# A Nanobody at the Surface of 5-Oxoprolinase Subunit A: Swaps Across the Interface

The target is 5-oxoprolinase subunit A, and the binder is a nanobody; residues are numbered sequentially along each chain as shown.

Target sequence: MTRVDLNADMGESFGPWKMGDDDSLLKIITSANIACGFHAGDPDVMAKTMALAAENGVGIGAHPGFPDLQGFGRRNMKVPHDSLRNLVRYQLGAALGMARAVGTQVRHLKLHGALANMCSVDQDMARACYQGALDVDPDIIIMVLAVTKQEQAVRELGCKWVGEIFADRAYNDDGTLVDRALPGAVIHDPDLAGPRMLKMVRAGAIITESGKHLETSVDTICLHGDGPTAVQIARSVRACLEEGGVSVTAFER

Starting nanobody, the first baseline: QVQLVESGGGLVQSGDSLRLSCTASGRTVGILSMGWYRQAPGKRRELVADIFLDGSTIYADSVKGRFTISRDNTKDTVYLQMNSLKPEDTAVYYCNAESWRLQASYWGKGTQVTVSS

The two are predicted to dock like this:
């Protein structure tokens, strides 16, 4: 039986500022990418989010990003590769320490924001970040943007990895995401998002706007938790996969 | 803006074959895929088969090896050849066409397929 994981970024609140609807998403997803305090989140938010994820049987991942709270880690930063390696070590270390303290474990790592985007086109940069993770936990599973330089980096490193696709973003023929400014770049309709994801999981491929199949490991689907229809889209994707005979289960170490 | 017309349904015996067809008309530019879903009484609608512009296909596990989807690009028509039919294949079969760029999904009115034992 074909299987797929569902993931969402969370733990992104800071102090009194609430971000997203983590409680509702935790009942739908199978993996949570929890902010590590550089781009979002704080120690209390991290501890609470990890505890809630564990309570719901959701796999926990570290979600490291640039040290850019004001920009939510979405602004490009030039950082030497040795410093990128340490930046990932530091954030993963914090996530591992917190997971131990609240009685759970970190299974995977997914890069955030501008760091992720820059690594998707720069294999050497991606390798430096992922080596940082492997330095701290050699068995950690790396969640990569499928068909990007991130995937090439983990294949080169020979580490454990899973390929991620997006429920709400259209793809160009080269595997990059369609520019948000272009028509059709963001899929808003829950009734379209589900069938679209089922077709990609069945195909074992990203299917681009032109219908081109980009074969890859389709292991996890990213669901966004912000916006008024986010939970509806998440529910629709999960229901459509299950109705289509796809087992929605967390990937395992 | 896109109309889908199915044909080929009917009543058949277990083990028989049927061929469904679906023709798209109207503004068909941007349609990425065409295919078939089915809904049996008391059950949810399920994907049966789909074919993309490049000719690639996907199938539900329950129909692999028995059903074949194909496309006549010159007529905007897709076909579903259903061999070795079983009573559990009894359902209303709906033609579907999708454009992900336009975020549009189009459905036919459905055609009944009934397989008696």
């Amino acid at each position: 039986m074909t299987r797929v994981d569902l993931n969402a970024d969370m733990g992104e609140s800071f102090g009194p500022w609430k971000m997203g609807d983590d409680d509702s998403l935790l009942k739908i997803i199978t993996s949570a990418n929890i902010a590590c305090g550089f781009h979002a989140g704080d120690p209390d938010v991290m501890a609470k989010t990890m505890a809630l994820a564990a309570e719901n049987g959701v796999g926990i991942g570290a979600h490291p990003g640039f040290p850019d709270l004001q920009g939510f880690g979405r602004r490009n930063m030039k950082v030497p590769h040795d410093s990128l390696r340490n930046l990932v070590r530091y954030q993963l270390g914090a996530a591992l320490g917190m997971a131990r303290a609240v009685g759970t474990q970190v299974r995977h790592l997914k890069l955030h924001g501008a760091l992720a985007n820059m690594c998707s086109v720069d294999q050497d940069m991606a390798r430096a970040c992922y080596q940082g993770a492997l330095d701290v936990d050699p068995d950690i599973i790396i969640m990569v943007l499928a068909v990007t330089k991130q995937e090439q980096a983990v294949r080169e490193l020979g580490c454990k990895w899973v390929g991620e696709i997006f429920a709400d973003r259209a793809y160009n023929d080269d595997g990059t995401l369609v520019d948000r400014a272009l028509p059709g770049a963001v899929i808003h309709d829950p009734d379209l998002a589900g069938p679209r994801m089922l077709k990609m999981v069945r195909a074992g491929a990203i299917i681009t706007e032109s219908g081109k199949h980009l074969e890859t490991s389709v292991d996890t689907i990213c669901l966004h938790g912000d916006g008024p229809t986010a939970v509806q889209i998440a529910r629709s994707v999960r229901a459509c996969l299950e109705e289509g005979g796809v087992s929605v289960t967390a990937f395992e170490r | 803006q896109v109309q889908l017309v199915e044909s080929g349904g009917g009543l058949v015996q277990s083990g028989d074959s049927l061929r469904l067809s679906c023709t798209a008309s109207g503004r068909t530019v941007g349609i990425l895929s065409m295919g078939w879903y089915r809904q049996a009484p008391g059950k949810r609608r399920e994907l049966v088969a789909d074919i993309f512009l490049d000719g690639s296909t996907i199938y539900a596990d329950s129909v692999k090896g028995r059903f074949t989807i194909s496309r006549d690009n010159t007529k905007d028509t897709v076909y579903l050849q259903m061999n070795s039919l079983k009573p559990e294949d009894t359902a209303v079969y709906y033609c579907n066409a999708e454009s992900w760029r336009l975020q549009a999904s189009y459905w036919g009115k459905g055609t009944q397929v009934t397989v008696s034992s």

The structures described here, and every effect on binding, come from computational prediction; none has been measured in a laboratory.

## CDR2 and CDR3 over the K199 helix and the H213 strand

The first candidate carries S56Q in CDR2 and N96E in CDR3. Following these swaps, the target is predicted to be bound far worse than by the baseline, which stays in place. In the baseline, S56 packs on the target's H213 and hydrogen-bonds to it, while N96 only grazes the target's K199. With both swaps, neither residue can be placed reliably. Q56 is still polar and E96 brings an acid near a basic lysine, so simple chemistry does not explain the loss, and the pair does not show which swap matters more.

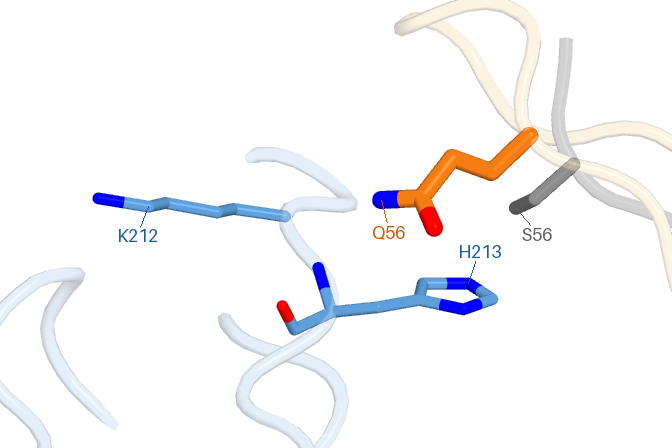
S56Q, with the old side chain in gray, the new one in orange and the target's K212 and H213 in blue. Here and below, any dashes link polar atoms that lie close in one sampled model; the text counts only contacts that most of the models share.

The next candidate makes a single CDR3 swap, Q103L. Note re Q103L: it is predicted to weaken affinity for the target greatly, so the baseline is unchanged. The Q103 side chain hydrogen-bonds to the backbone of the target's V186 and H188 and also packs on I187 and L192. No dependable position emerges for L103. Leucine could still offer a greasy surface to I187 and L192, but its side chain cannot hydrogen-bond, which probably accounts for much of the loss.

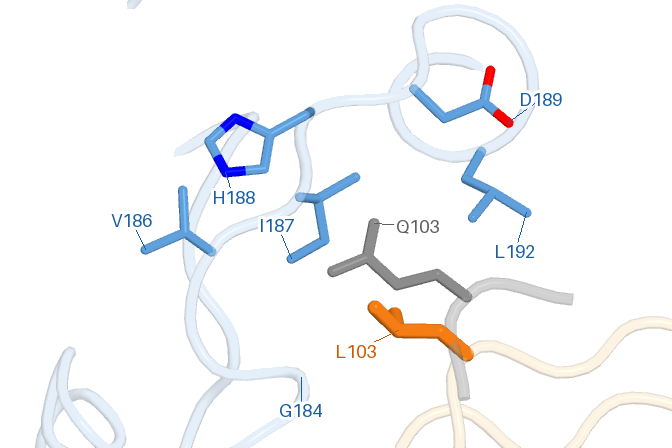
Q103L beside the target's V186, I187, H188 and L192.

F52R changes the middle of CDR2. The binder bearing F52R is modelled to engage the target far less tightly than the baseline does, and it is set aside. F52 lies across the target's K199, I207 and H213, a mixed patch on a helix and two strands. For R52 the model finds no trustworthy arrangement. Arginine gives up the aromatic ring and sets a positive charge near the target's K199, a likely source of repulsion.

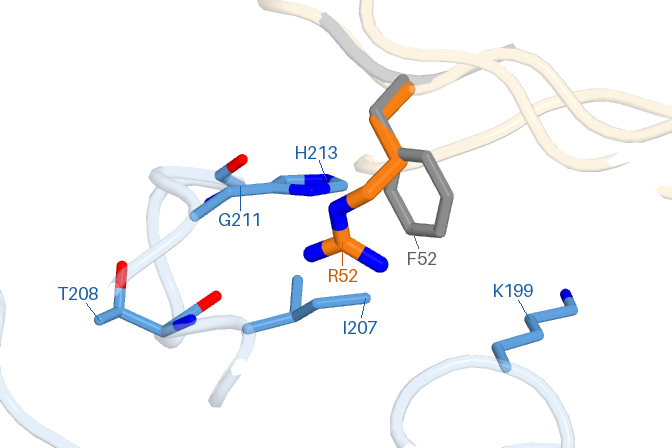
F52R, laid onto the earlier design's pose, near the target's K199, I207 and H213.

A double swap follows, F52M in CDR2 with W100R in CDR3. F52M and W100R vs. the baseline (predicted binding): a large advantage to the baseline, which is kept. W100 covers the target's L192, R196, M200 and I207, while F52 covers K199, I207 and H213. Neither replacement settles into a credible contact. Both aromatic rings are gone at once, and R100 adds a positive charge near the target's R196; either could contribute, but the candidate does not separate them.

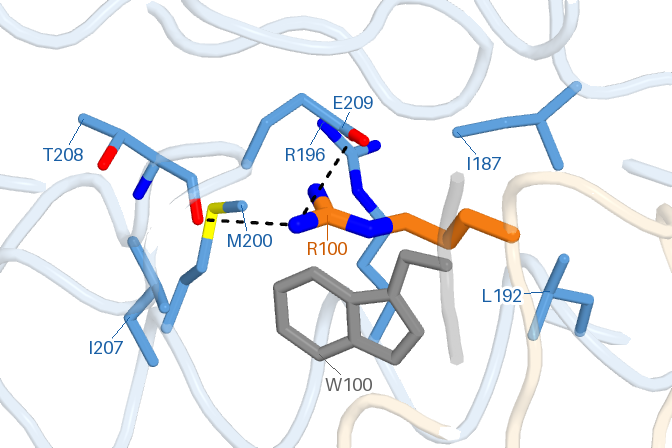
W100R among the target's L192, R196, M200 and I207.

Y59F sits near the end of CDR2 and removes one hydroxyl group. Following Y59F, the target is expected to be bound about as well as by the baseline, so the swap is not carried forward. Y59 makes only a marginal contact with the target's R202, and F59 has no steady contact at all. The likely reason for the small effect is that the tyrosine side chain contributes little here to begin with.

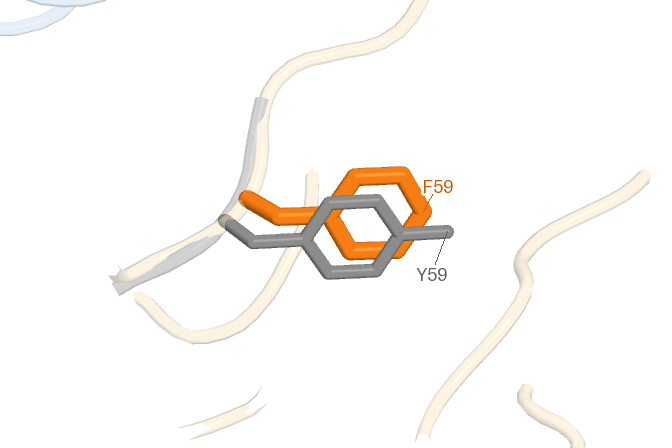
Y59F, where no target residue is close enough to be drawn.

## CDR1 beside G211, with its CDR2 and CDR3 neighbors

Attention moves to CDR1 with L32F and S33T. Note re L32F with S33T: the pair is predicted to weaken affinity for the target severely, and the baseline remains. L32 packs on the target's G211, and S33 has a faint contact with K199. Once both are swapped, their positions become uncertain. Phenylalanine is bulkier than leucine and may crowd the surface near G211, though S33T could also play a part.

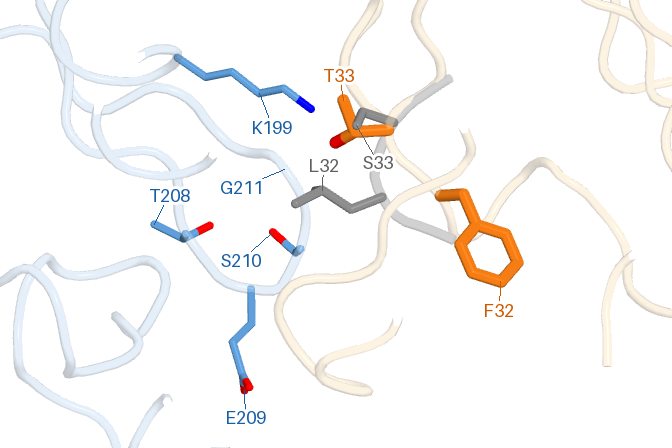
L32F and S33T, laid onto the earlier design's pose, near the target's K199, S210 and G211.

The next candidate joins L32T in CDR1 to I58D in CDR2. The binder bearing L32T and I58D is predicted to engage the target far less tightly than the baseline does, so neither swap is kept. L32 packs on the target's G211, and I58 on K199, R202 and A203. The modelled complex gives no firm placement for T32 or D58. Two hydrophobic side chains are lost together, yet D58 brings a negative charge toward two basic target residues, which ought to be welcome. The contacts leave the result unexplained.

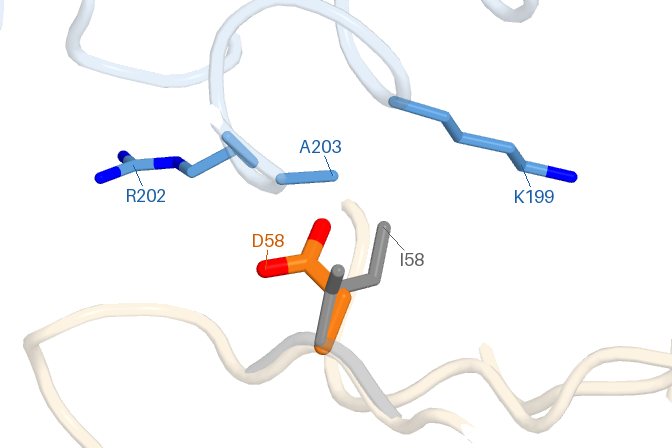
I58D, laid onto the earlier design's pose, near the target's K199, R202 and A203.

L32N and Q103N come next, one in CDR1 and one in CDR3. L32N and Q103N vs. the baseline (modelled binding): the advantage is to the baseline, and it is large. The baseline is retained. L32 packs on the target's G211; Q103 hydrogen-bonds to the backbone of V186 and H188 while packing on I187 and L192. Neither asparagine is confidently positioned. N103 keeps the amide group but is shorter than glutamine, so it may not reach the same partners; the effect of L32N is not isolated.

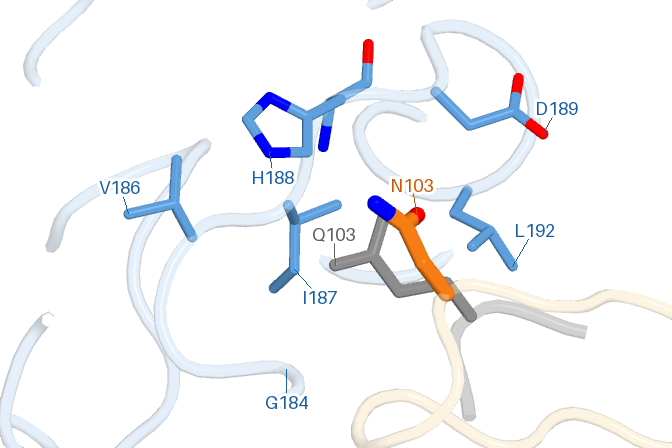
Q103N beside the target's V186, I187, H188 and L192.

L32N returns, this time with F52W. Following these two swaps, the target is predicted to be bound about as well as by the baseline, which is again left unchanged. N32 has only a slight contact with the target's E209, in place of leucine's packing on G211. W52 packs on the target's I207 and G211, whereas F52 covers K199, I207 and H213. Elsewhere, D54 gains packing on G211, but the salt bridges from R44 to E243 and from D61 to R202 disappear, as does the hydrogen bond from S56 to H213. R44 instead packs on E242 and hydrogen-bonds to its backbone. Gains and losses appear to offset each other, and tryptophan preserves an aromatic surface at position 52.

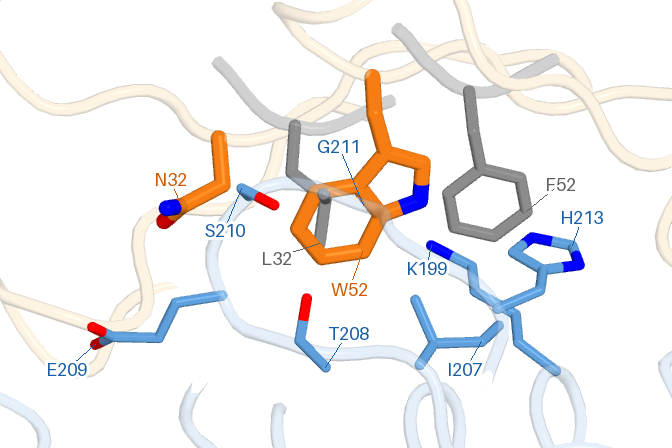
L32N and F52W near the target's K199, I207, E209, G211 and H213.

## CDR3 between L192 and K199, with its CDR2 neighbors

This candidate pairs D54Y in CDR2 with W100V in CDR3. Note re D54Y with W100V: the two are predicted to weaken affinity for the target by a wide margin, and the baseline stands. D54 makes light contact with the target's G211, K212 and H213, while W100 packs broadly on L192, R196, M200 and I207. The predicted position of each new residue is unreliable. Valine is much smaller than tryptophan and probably cannot cover the same surface, but D54Y may also contribute.

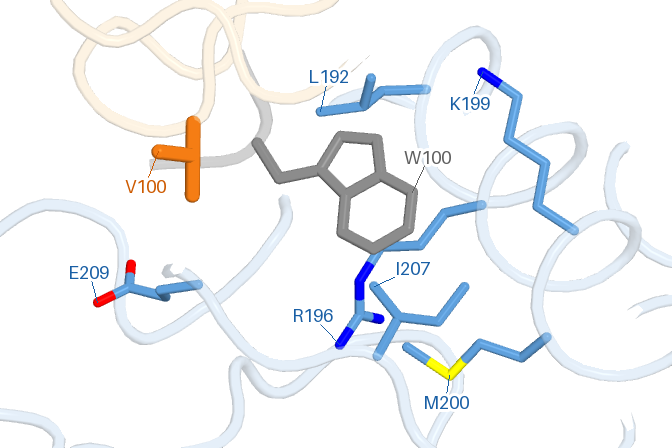
W100V, laid onto the earlier design's pose, near the target's L192, R196, M200 and I207.

F52Q and Q103Y alter CDR2 and CDR3 together. The binder bearing F52Q and Q103Y is expected to engage the target far less tightly than the baseline does, and both swaps are dropped. F52 supplies an aromatic surface to the target's K199, I207 and H213; Q103 combines hydrogen bonds to the backbone of V186 and H188 with packing on I187 and L192. Neither role is recovered with any confidence. Glutamine lacks an aromatic ring and tyrosine is bulkier than the glutamine it replaces, so either change could be responsible.

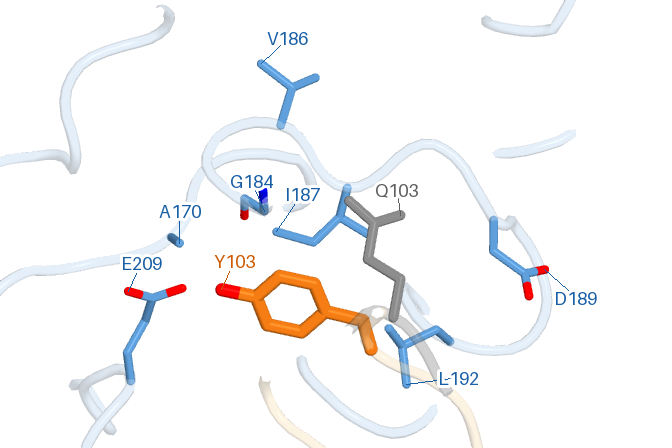
Q103Y, laid onto the earlier design's pose, near the target's V186, I187 and L192.

E98R reverses a charge in CDR3. E98R vs. the baseline (predicted binding): the advantage is to the baseline, which carries on. E98 forms a salt bridge with the target's K199. R98 has no well-defined place in the model, and an arginine facing that lysine would put two positive charges near each other. Repulsion is therefore the likely reason for the weaker prediction.

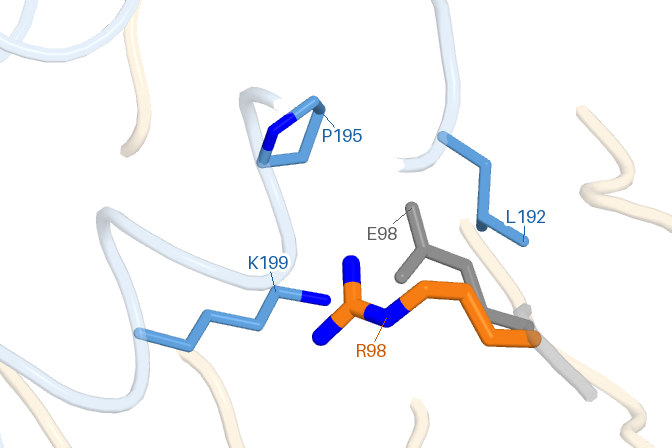
E98R, laid onto the earlier design's pose, near the target's L192, P195 and K199.

## CDR1 and the S210–G211 edge

L32I in CDR1 is combined with L53G in CDR2. Following L32I and L53G, the target is predicted to be bound better than by the baseline, and this candidate becomes the new baseline. I32 packs on the target's S210 as well as G211, while G53 gives up leucine's slight contact with S210. The backbone of W100 gains a hydrogen bond to R196, but W100 no longer packs on L192, D50 no longer packs on K199, and S56 loses its hydrogen bond to H213. The contacts are too mixed to explain the gain clearly or to divide it between the two swaps.

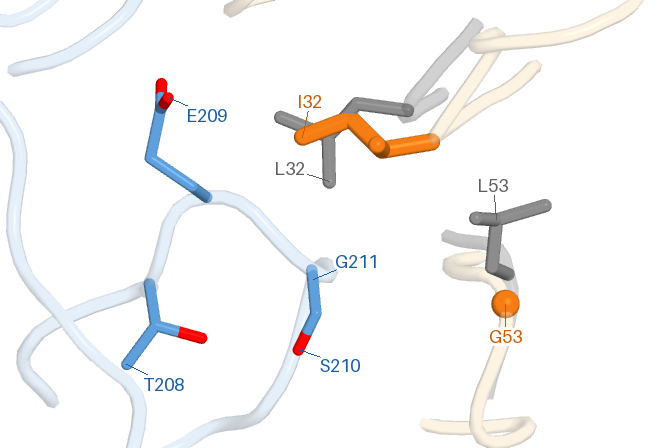
L32I and L53G near the target's T208, E209, S210 and G211.

Starting from that new baseline, I32T changes the same CDR1 position again. Note re I32T: it is predicted to improve affinity for the target, so it is carried forward. T32 exchanges isoleucine's packing on S210 and G211 for a side-chain hydrogen bond to the backbone of the target's E209. F52 gains packing on K199, and D54 gains both packing on G211 and a backbone-to-backbone hydrogen bond with it. The salt bridge from D61 to R202 and the hydrogen bond from the W100 backbone to R196 are lost. A small polar side chain probably suits the exposed backbone at E209.

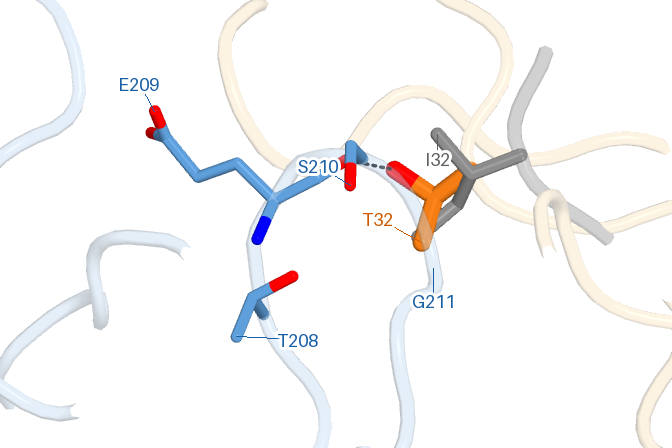
I32T near the target's T208, E209, S210 and G211.

## The charged end of CDR2

S56K and I58D are added to the updated baseline, placing a base and an acid two residues apart. The binder bearing S56K and I58D is modelled to engage the target more tightly than the baseline does, and it takes over as the baseline. K56 keeps the packing on the target's H213 and adds a salt bridge with E215. D58 replaces isoleucine's packing on K199 and A203 with a salt bridge to R202. T32 now packs on E209, and D54 packs on and hydrogen-bonds to H213, while R44 loses its packing on E243 and E98 its salt bridge with K199. The two new opposite-charge pairings plausibly drive the gain, though the swaps are not tested separately.

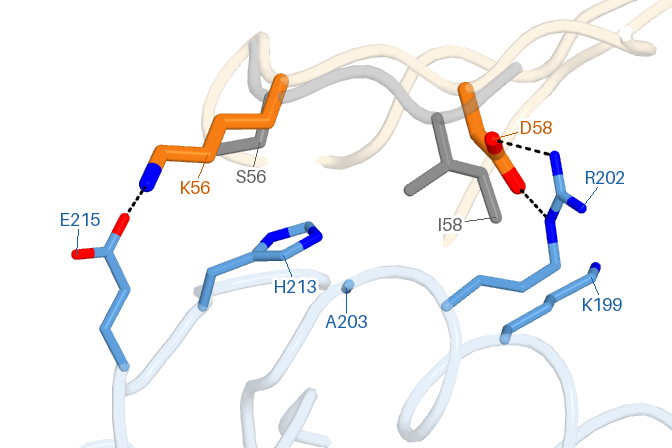
S56K and I58D near the target's K199, R202, H213 and E215.

## The best design and what this target wants

The best design overall is this last baseline, which carries L32T, L53G, S56K and I58D relative to the start. It is predicted to bind far better than the starting nanobody, with a confidently modelled interface.

Final nanobody: QVQLVESGGGLVQSGDSLRLSCTASGRTVGITSMGWYRQAPGKRRELVADIFGDGKTDYADSVKGRFTISRDNTKDTVYLQMNSLKPEDTAVYYCNAESWRLQASYWGKGTQVTVSS

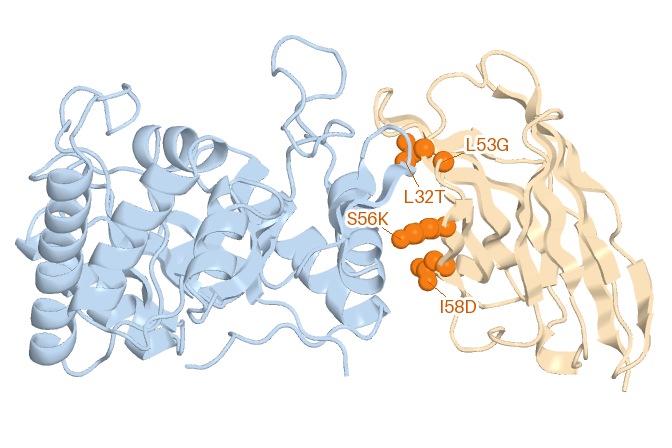
The whole final complex, with the target in pale blue, the binder in pale orange and the side chains that differ from the start as orange spheres.

The predictions favor an aromatic core on the binder. F52 rests on the target's K199, I207, G211 and H213, and W100 on R196, M200 and I207. At position 52, tryptophan is tolerated alongside L32N, while arginine alone is strongly disfavored. Methionine and glutamine there, like arginine and valine at position 100, appear only in losing pairs, so the case against them is less certain.

Position 103 favors glutamine, which joins a hydrogen bond to the backbone of the target's V186 with packing on I187 and L192. Leucine fails alone; asparagine and tyrosine fail in company.

At position 32, a small polar threonine is favored in the improved design, where it meets the backbone of E209. Yet T32 and D58 also occur together in a candidate predicted to be far worse, before G53 and K56 are present. The value of these swaps therefore seems to depend on their surroundings.

Around the rim, charge should complement the target: an acid at 58 for R202, a base at 56 for E215, and the unvaried D50 for K199. The support for K56 and D58 is joint. An arginine at 98 is best avoided near K199, although the final design manages without the E98 salt bridge. D54, which contacts G211, K212 and H213, is worth keeping, with the caution that its only replacement is tried alongside W100V. Position 59 looks more forgiving, since removing its hydroxyl changes little in the prediction.